The starting design is an 85-residue helical minibinder set against a glycolipid transfer protein domain-containing protein from Agaricomycetes.

Target sequence: MMNLLRATMESATGGYVTRRLHVPQEVWSQGGAKLNNTSEKVRVVAILCSALEDLALQSSEYFGAGNVSSGLAMGIGSITRKEADAWQGKLEEFSAVCDGVVASFGKKLSVGEGFVVKKSTWSDRMTRSFDKLTNNGKTLDSPAAYVQGLRKLFLHVQLLDEHTKAVKAHPVAPAYAAFPIDMRASIEAKLKRCSEFFATVILTFVIRDLAQLLDKYVKRCEKWLEE

Starting binder: SKEELLNQFHKLAIKVLMHYNGSVSKEEIKEAIDELAEKANISPEQVKRILILFLRKMLSRFGSGDDDELMDSAEKILDEVIEEN

Folding the sequences together gives this model.
Amino acid sequence: MMNLLRATMESATGGYVTRRLHVPQEVWSQGGAKLNNTSEKVRVVAILCSALEDLALQSSEYFGAGNVSSGLAMGIGSITRKEADAWQGKLEEFSAVCDGVVASFGKKLSVGEGFVVKKSTWSDRMTRSFDKLTNNGKTLDSPAAYVQGLRKLFLHVQLLDEHTKAVKAHPVAPAYAAFPIDMRASIEAKLKRCSEFFATVILTFVIRDLAQLLDKYVKRCEKWLEE
Amino acid sequence: SKEELLNQFHKLAIKVLMHYNGSVSKEEIKEAIDELAEKANISPEQVKRILILFLRKMLSRFGSGDDDELMDSAEKILDEVIEEN
């Protein structure tokens, strides 16, 4: 879904989000957009993009440049136990950012009800610190900033998809072959939880916004046909 | 065939969605409506009714992933319009 949505934002001719529903690029740039909480959504997207950029740097350091699932990463089979533990820790840090987004923005954005925040990985002190970082920065509240942020976010999420394919492959991708089975299972569980976060939290408000934009766009098309 | 007509209605609905990017003019859409009306043996106004229902139906199924229900619903509507003639 996220790759299909990104395509509609980037292509001048738009793209299909289902087999039969084509979304023109102009849907995202309509004048008079009345999307709720745009500044909060832009902020959430910026936080996640920053965290995924950090995760991408660590992935490149441990697995090398290239596609993790294809085994093009440098140093395949040379990853030490210490490096494998560090990678698992980096995924846990990203999971904590996702928990923070739900804790700080879930109620305001009407999302995250079905996503359980891990109490053991998130404290009141971390919540207050996270809130300071999110509330003290400048927030662009334009629809253009929101769409630009989503394009960037959906591109960065591909890193998680590549690692998910690599760890779930049969046989497992060479990048994960040196990992103990229990560690691979733990990494898979963390990646699954991240995937659930995007599917149930981020896509929930993005799909609501697109549905509103599409409804207005089709009403304009109907009026245009009747003229 | 009926399936070919439904696919032509669907393609025309997509062209209507694309009109704001400037690649399709109102005159081109009007000509396509007239051609489809002749092929289906219905009025141009009946073609417009079907197109509006296609547009609305595509939105009602967004996020469900049930594209086959869209075509089944459109077939029923087309049959009703043809019977009115």
């Amino acid at each position: 879904m996220m790759n299909l949505l990104r395509a509609t934002m980037e292509s001048a001719t738009g793209g299909y989000v289902t087999r039969r529903l084509h979304v023109p690029q102009e849907v995202w740039s309509q004048g008079g957009a009345k999307l709720n909480n745009t500044s909060e959504k832009v902020r959430v997207v910026a936080i996640l993009c920053s965290a995924l950029e950090d995760l991408a740097l660590q992935s490149s350091e441990y697995f090398g440049a290239g596609n993790v699932s294809s085994g093009l990463a440098m140093g395949i089979g040379s990853i030490t136990r210490k490096e494998a533990d560090a990678w698992q820790g980096k995924l846990e840090e990203f999971s904590a950012v996702c928990d923070g987004v739900v804790a700080s923005f879930g109620k305001k954005l009407s999302v995250g009800e079905g996503f359980v925040v891990k109490k053991s990985t998130w404290s009141d002190r971390m919540t207050r610190s996270f809130d300071k970082l999110t509330n003290n920065g400048k927030t662009l509240d334009s629809p253009a900033a929101y769409v630009q942020g989503l394009r960037k976010l959906f591109l960065h999420v591909q890193l998680l998809d590549e690692h998910t394919k690599a760890v779930k492959a049969h046989p497992v991708a060479p990048a994960y072959a040196a990992f103990p089975i229990d560690m691979r299972a733990s990494i898979e569980a963390k990646l699954k939880r991240c995937s659930e976060f995007f599917a149930t939290v981020i896509l929930t408000f993005v799909i609501r916004d697109l549905a509103q934009l599409l409804d207005k766009y089709v009403k304009r098309c109907e009026k245009w046909l009747e003229e | 065939s009926k399936e070919e007509l439904l696919n032509q209605f669907h393609k025309l609905a997509i062209k209507v969605l694309m009109h704001y990017n400037g690649s399709v003019s109102k005159e081109e859409i009007k000509e396509a409506i007239d051609e489809l009306a002749e092929k289906a043996n219905i009025s141009p106004e009946q073609v417009k009714r079907i197109l509006i229902l296609f547009l609305r139906k595509m939105l009602s199924r967004f996020g469900s992933g049930d594209d086959d229900e869209l075509m089944d619903s459109a077939e029923k509507i087309l049959d009703e319009v043809i019977e009115e003639n």

All structures and outcomes here are computed, and no experiment supports them.

Binder helices 1 and 3 lie along a target helix that presents L214, Y217, V218 and C221, while helix 2 reaches target W224. Helices 1 and 4 also meet a target loop that includes R19, R20 and H22.

## Variant 1: L17M/M18Q/L55M

Binder L17 packs against target Y217 and hydrogen bonds to it through the backbone. M18 contacts target T13, H22 and P24, while L55 only grazes the target helix. The variant is expected to be a stronger binder and becomes the running best.

M17 keeps the backbone bond and reaches target P24, Q18 retains only H22, and M55 settles against C221. Flexible methionines may fit these surfaces better than branched leucines, though no single mutation can be credited.

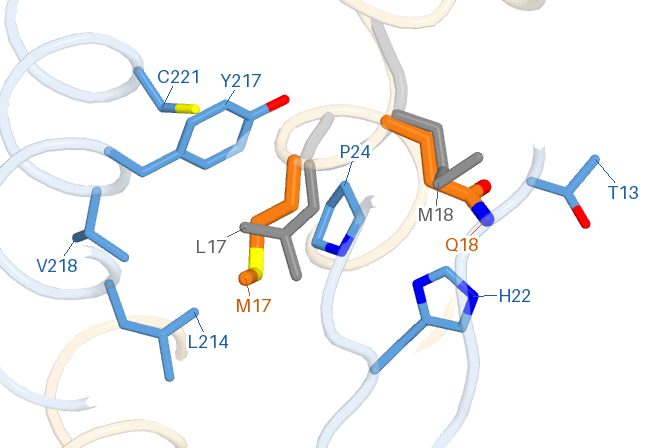
L17M and M18Q near target H22, P24 and Y217, with old side chains gray, new ones orange and target residues blue. Here and below, any dashes link polar atoms that lie close in one sampled model; the description keeps to bonds found in a majority of the models.

## Variant 2: M17F/Y20L/N21D

In helix 1, M17 touches target P24 and Y217, Y20 packs on Y217, and N21's backbone hydrogen bonds to target E26. Predicted binding is far weaker.

No reliable pose emerges. A rigid ring might crowd position 17, or aspartate might repel target E26, but the causes cannot be separated.

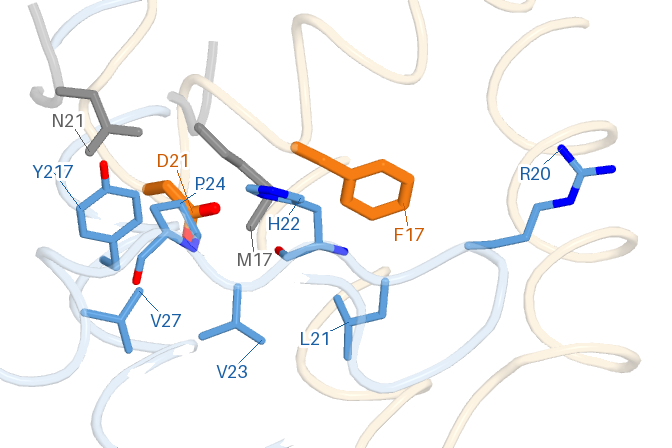
M17F and N21D near target H22, P24 and Y217, with the variant overlaid on the earlier pose.

## Variant 3: M17L/Y20L/N21Q

The same three binder residues, facing target P24, Y217 and E26, change differently. This combination is predicted to destabilize the complex severely.

Again the binder cannot be placed with confidence. Since the starting design accommodates L17, suspicion falls on the other mutations or their combination.

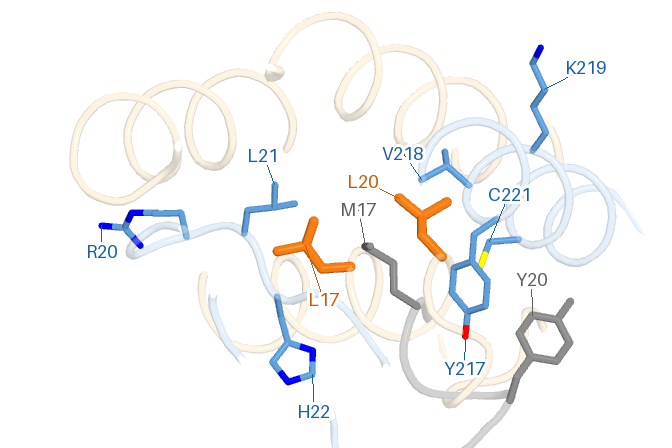
M17L and Y20L near target Y217 and C221, with the variant overlaid on the earlier pose.

## Variant 4: K26Y/D67Q

Binder K26 rests on target W224, and D67 forms salt bridges with target R19 and R20. The result is expected to be a weaker binder.

Y26 keeps W224 and hydrogen bonds to the backbone of target E227. Neutral Q67 still touches R20 but forms neither salt bridge, a plausible cost beside two arginines, although the tyrosine could also contribute.

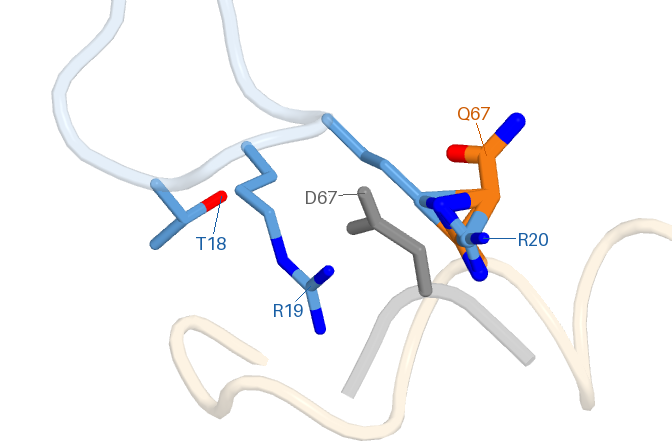
D67Q beside target T18, R19 and R20.

## Variant 5: L59I

L59, in helix 3, packs against target L214 and D215. Isoleucine is predicted to stabilize the complex, and this variant becomes the running best.

I59 keeps both contacts and adds target V218. Branching closer to the backbone probably suits this nonpolar patch, giving a better fit at the same size. Elsewhere, binder Y20 gains a hydrogen bond to the backbone of target R220, while R56 loses a salt bridge to target D215.

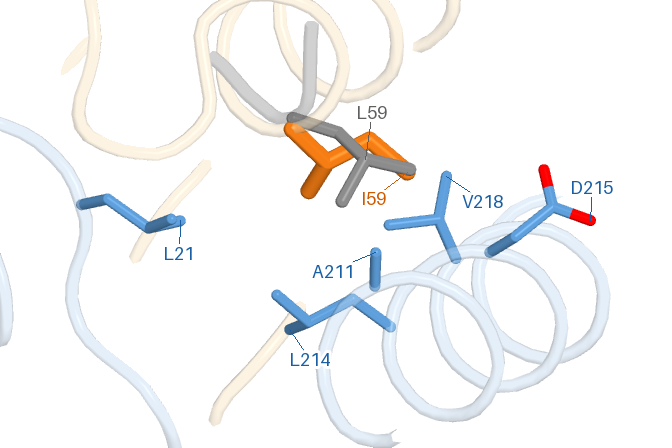
L59I among target A211, L214, D215 and V218.

## Variant 6: M17L/Y20E/M55L

Binder M17 contacts target P24 and Y217, Y20 lies against Y217, R220 and C221, and M55 covers V218 and C221. Predicted binding becomes much weaker.

There is no trustworthy pose to inspect. Both leucines restore starting residues, so the new charge at position 20, near target E26, is a reasonable but unproven suspect.

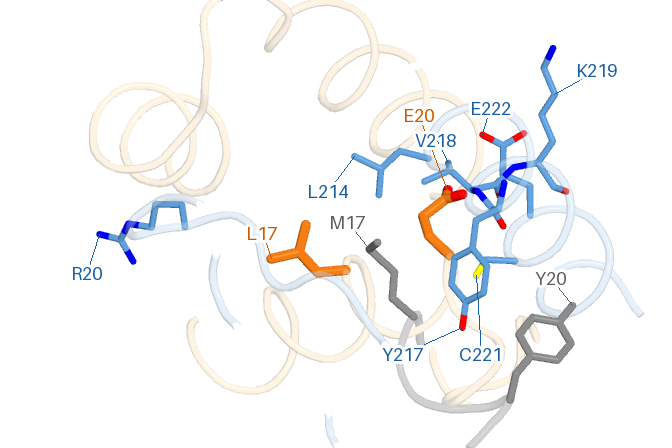
Y20E and M17L near target Y217, V218 and C221, with the variant overlaid on the earlier pose.

## Variant 7: N21L/D67S

Binder N21 now only brushes target A12, T13 and E26, while D67 pairs with target R19 and R20. This variant is expected to be a far weaker binder.

L21 packs against target T13 and E26, and S67 touches R20 without either salt bridge. Binder M17 also loses its packing on target Y217. Removing the acid from the arginine loop again looks costly, though it is not the only change.

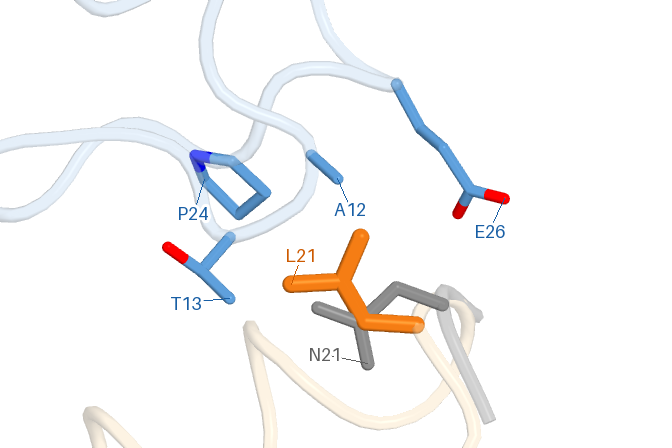
N21L near target A12, T13, P24 and E26.

## Variant 8: N7Q/M17E

Binder N7 makes only glancing contact with target R20, whereas M17 sits between target P24 and Y217. The pair is predicted to destabilize the complex sharply.

No dependable pose is found. The likelier cause is glutamate at position 17, since burying a charge between proline and an aromatic ring strips away water with little compensation.

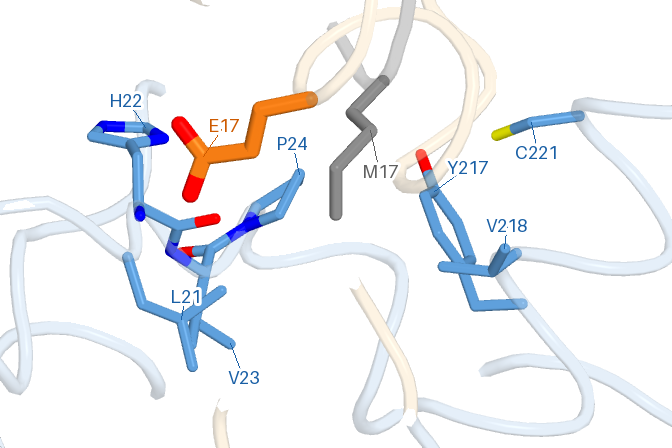
M17E near target P24, Y217 and V218, with the variant overlaid on the earlier pose.

## Variant 9: I33L/R56G/M58Y

Binder I33 skims target L225, R56 forms a salt bridge with target E222, and M58 lightly touches target R20 and L21. Predicted binding is far weaker here.

The binder's placement is uncertain. Glycine removes the charged partner for E222 and may loosen helix 3, while tyrosine could crowd the target loop.

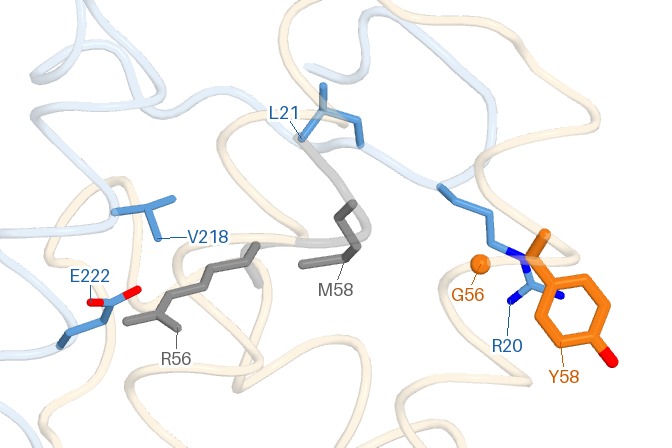
R56G and M58Y near target R20, L21 and E222, with the variant overlaid on the earlier pose.

## Variant 10: G63S

G63, in helix 3, is just within reach of target T18. With serine, predicted binding is essentially unchanged, and the running best stays.

S63 makes no consistent target contact, suggesting that a small side chain here matters little. Binder D67 loses its salt bridge to target R20 without an evident penalty, so that pairing is not decisive alone.

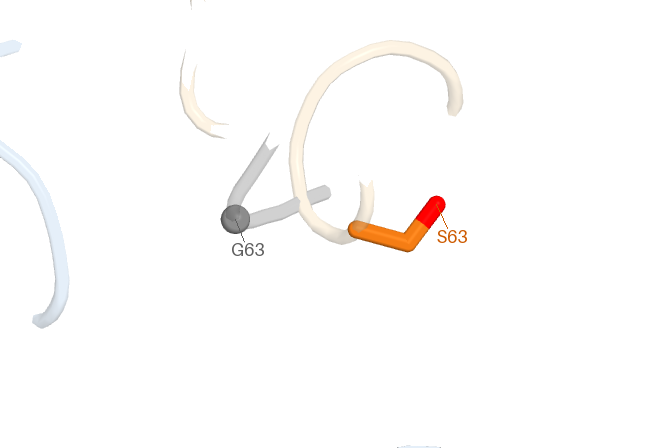
G63S, with the old binder overlaid on the new pose and no target residue close enough to draw.

## Variant 11: N21L

Binder N21, which grazes target A12, T13 and E26, now changes on its own. The mutation is predicted to destabilize the complex.

L21 presses against target E26, and binder Y20 loses its bond to the backbone of target R220. A bulky nonpolar group may sit poorly beside the glutamate. The loss is smaller than with N21L/D67S, implying that D67S adds its own cost.

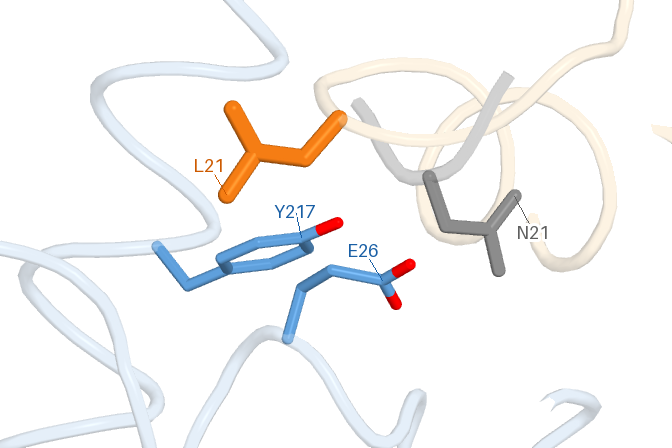
N21L near target E26 and Y217, with the old binder overlaid on the new pose.

## Variant 12: M17L/K26P

Binder M17 spans target P24 and Y217, while K26 packs on target W224 and hydrogen bonds to its backbone. This design is expected to be a weaker binder.

L17 keeps Y217 but no longer reaches P24. P26 hardly meets W224 and cannot donate a hydrogen bond. Both side chains have less reach, so either could explain the loss.

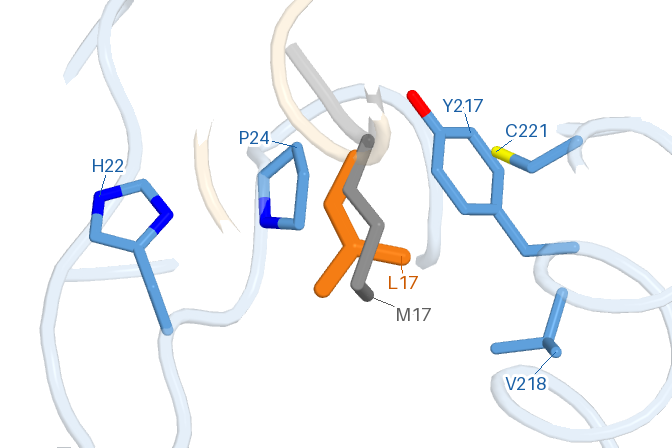
M17L near target P24, Y217 and C221.

## Variant 13: I14M/F62L

Binder I14 touches target Y16 and H22, and F62 lies against target V17, L21, I207, L210 and L214. Predicted binding is stronger, making this the running best.

M14 adds target L21 to its contacts, while the smaller L62 keeps only I207 and L210. Methionine may take over space beside L21 that the ring vacates, but neither mutation is tested alone.

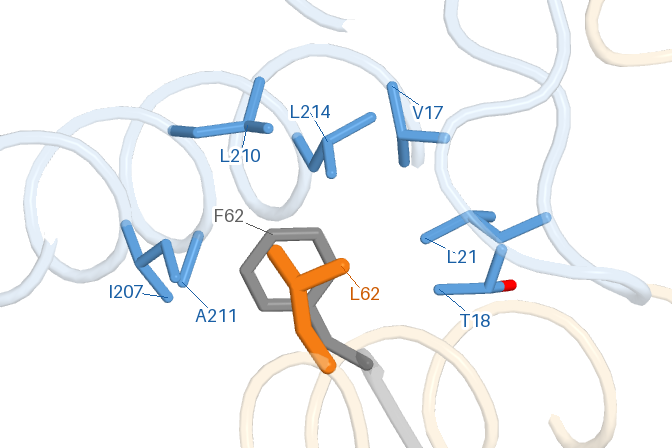
F62L near target L21, I207, L210 and L214.

## Variant 14: N7L/N21P

Binder N7 now has no lasting target contact, and N21 remains at the fringe of target A12, T13 and E26. Predicted binding holds level, so neither mutation is kept.

Neither new residue engages the target steadily. Compact proline may avoid the cost that leucine seems to pay beside target E26.

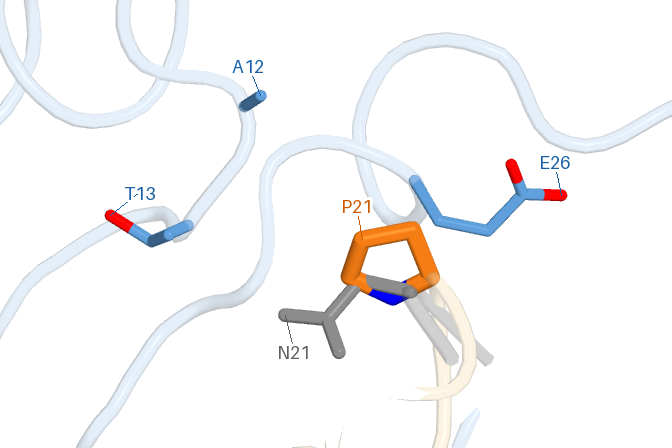
N21P near target A12, T13 and E26.

## Variant 15: Y20P/N21P/K57N

Binder Y20 packs on target E26 and Y217, N21 is peripheral, and K57 has no regular target partner. The variant is expected to bind about as well as the running best, which stays.

None of the replacements holds a target contact. Tyrosine is therefore dispensable in this setting, and its loss alone is a doubtful explanation for the earlier setbacks. The contacts do not explain why two prolines are tolerated.

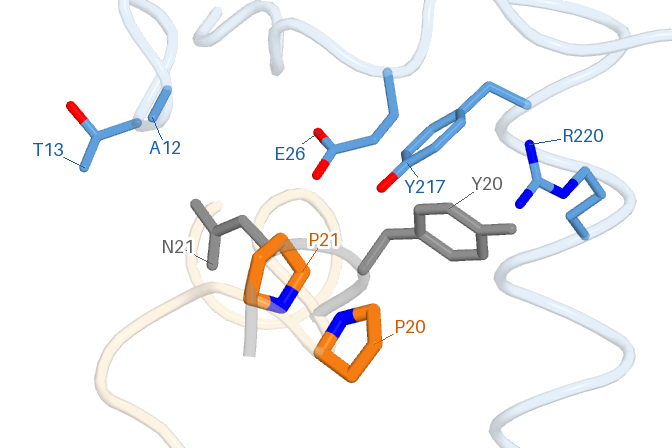
Y20P and N21P near target E26, Y217 and R220.

## Variant 16: E3K/N7L

Neither E3 nor N7, both early in helix 1, consistently touches the target. Predicted binding barely moves, and the mutations are left behind.

K3 stays clear and L7 only brushes target R20. These positions probably lie too far out for charge or greasiness to matter much.

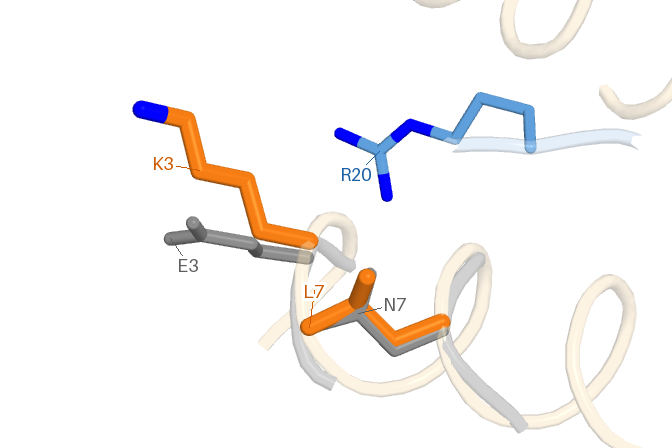
N7L and E3K, shown with target R20.

## Variant 17: I52L

I52, in helix 3, packs against target V218, E222 and L225. The swap is predicted to leave the complex about equally stable and is not kept.

L52 retains E222 and L225 but loses V218. Branching appears to matter less here than at position 59.

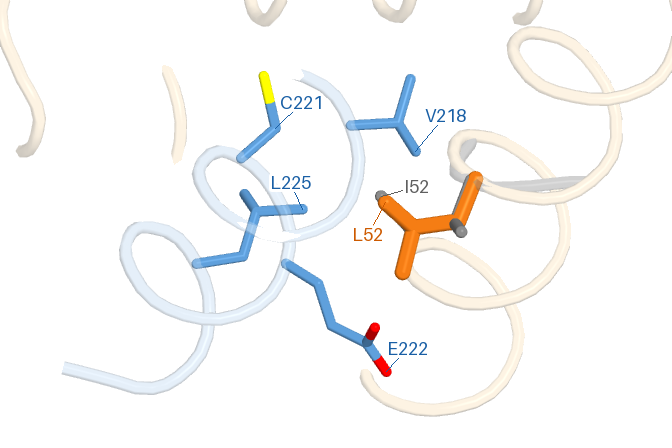
I52L near target V218, E222 and L225.

## What this target wants

The best design overall is variant 13, carrying I14M/L17M/M18Q/L55M/L59I/F62L. It is expected to be a much stronger binder than the start, and its interface is modelled with confidence.

Final binder: SKEELLNQFHKLAMKVMQHYNGSVSKEEIKEAIDELAEKANISPEQVKRILILFMRKMISRLGSGDDDELMDSAEKILDEVIEEN

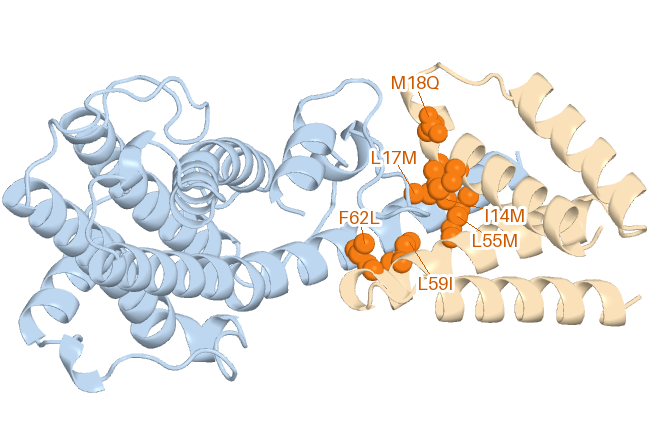
The final complex, with the target pale blue, the binder pale orange and side chains that differ from the start as orange spheres.

The predictions favor a nonpolar center where shape matters more than bulk. Binder I59, against target A211, L214 and V218, is the one gain isolated to a single mutation. Around it, M14 meets the target loop, M17 meets Y217, M55 meets V218 and L62 meets I207 and L210, each introduced as part of a favorable combination. Position 52 accepts either isoleucine or leucine.

At the edges, the predictions favor keeping complementary charges: binder D67 by target R20, R56 by target E222, and K26 by target W224 and E227. That evidence comes from combined mutations, as does the apparent freedom at binder positions 3, 7 and 57.

They disfavor leucine at binder position 21 and, less certainly, an acid at 17 or 20, glycine at 56, and removing the charge at 26 or 67.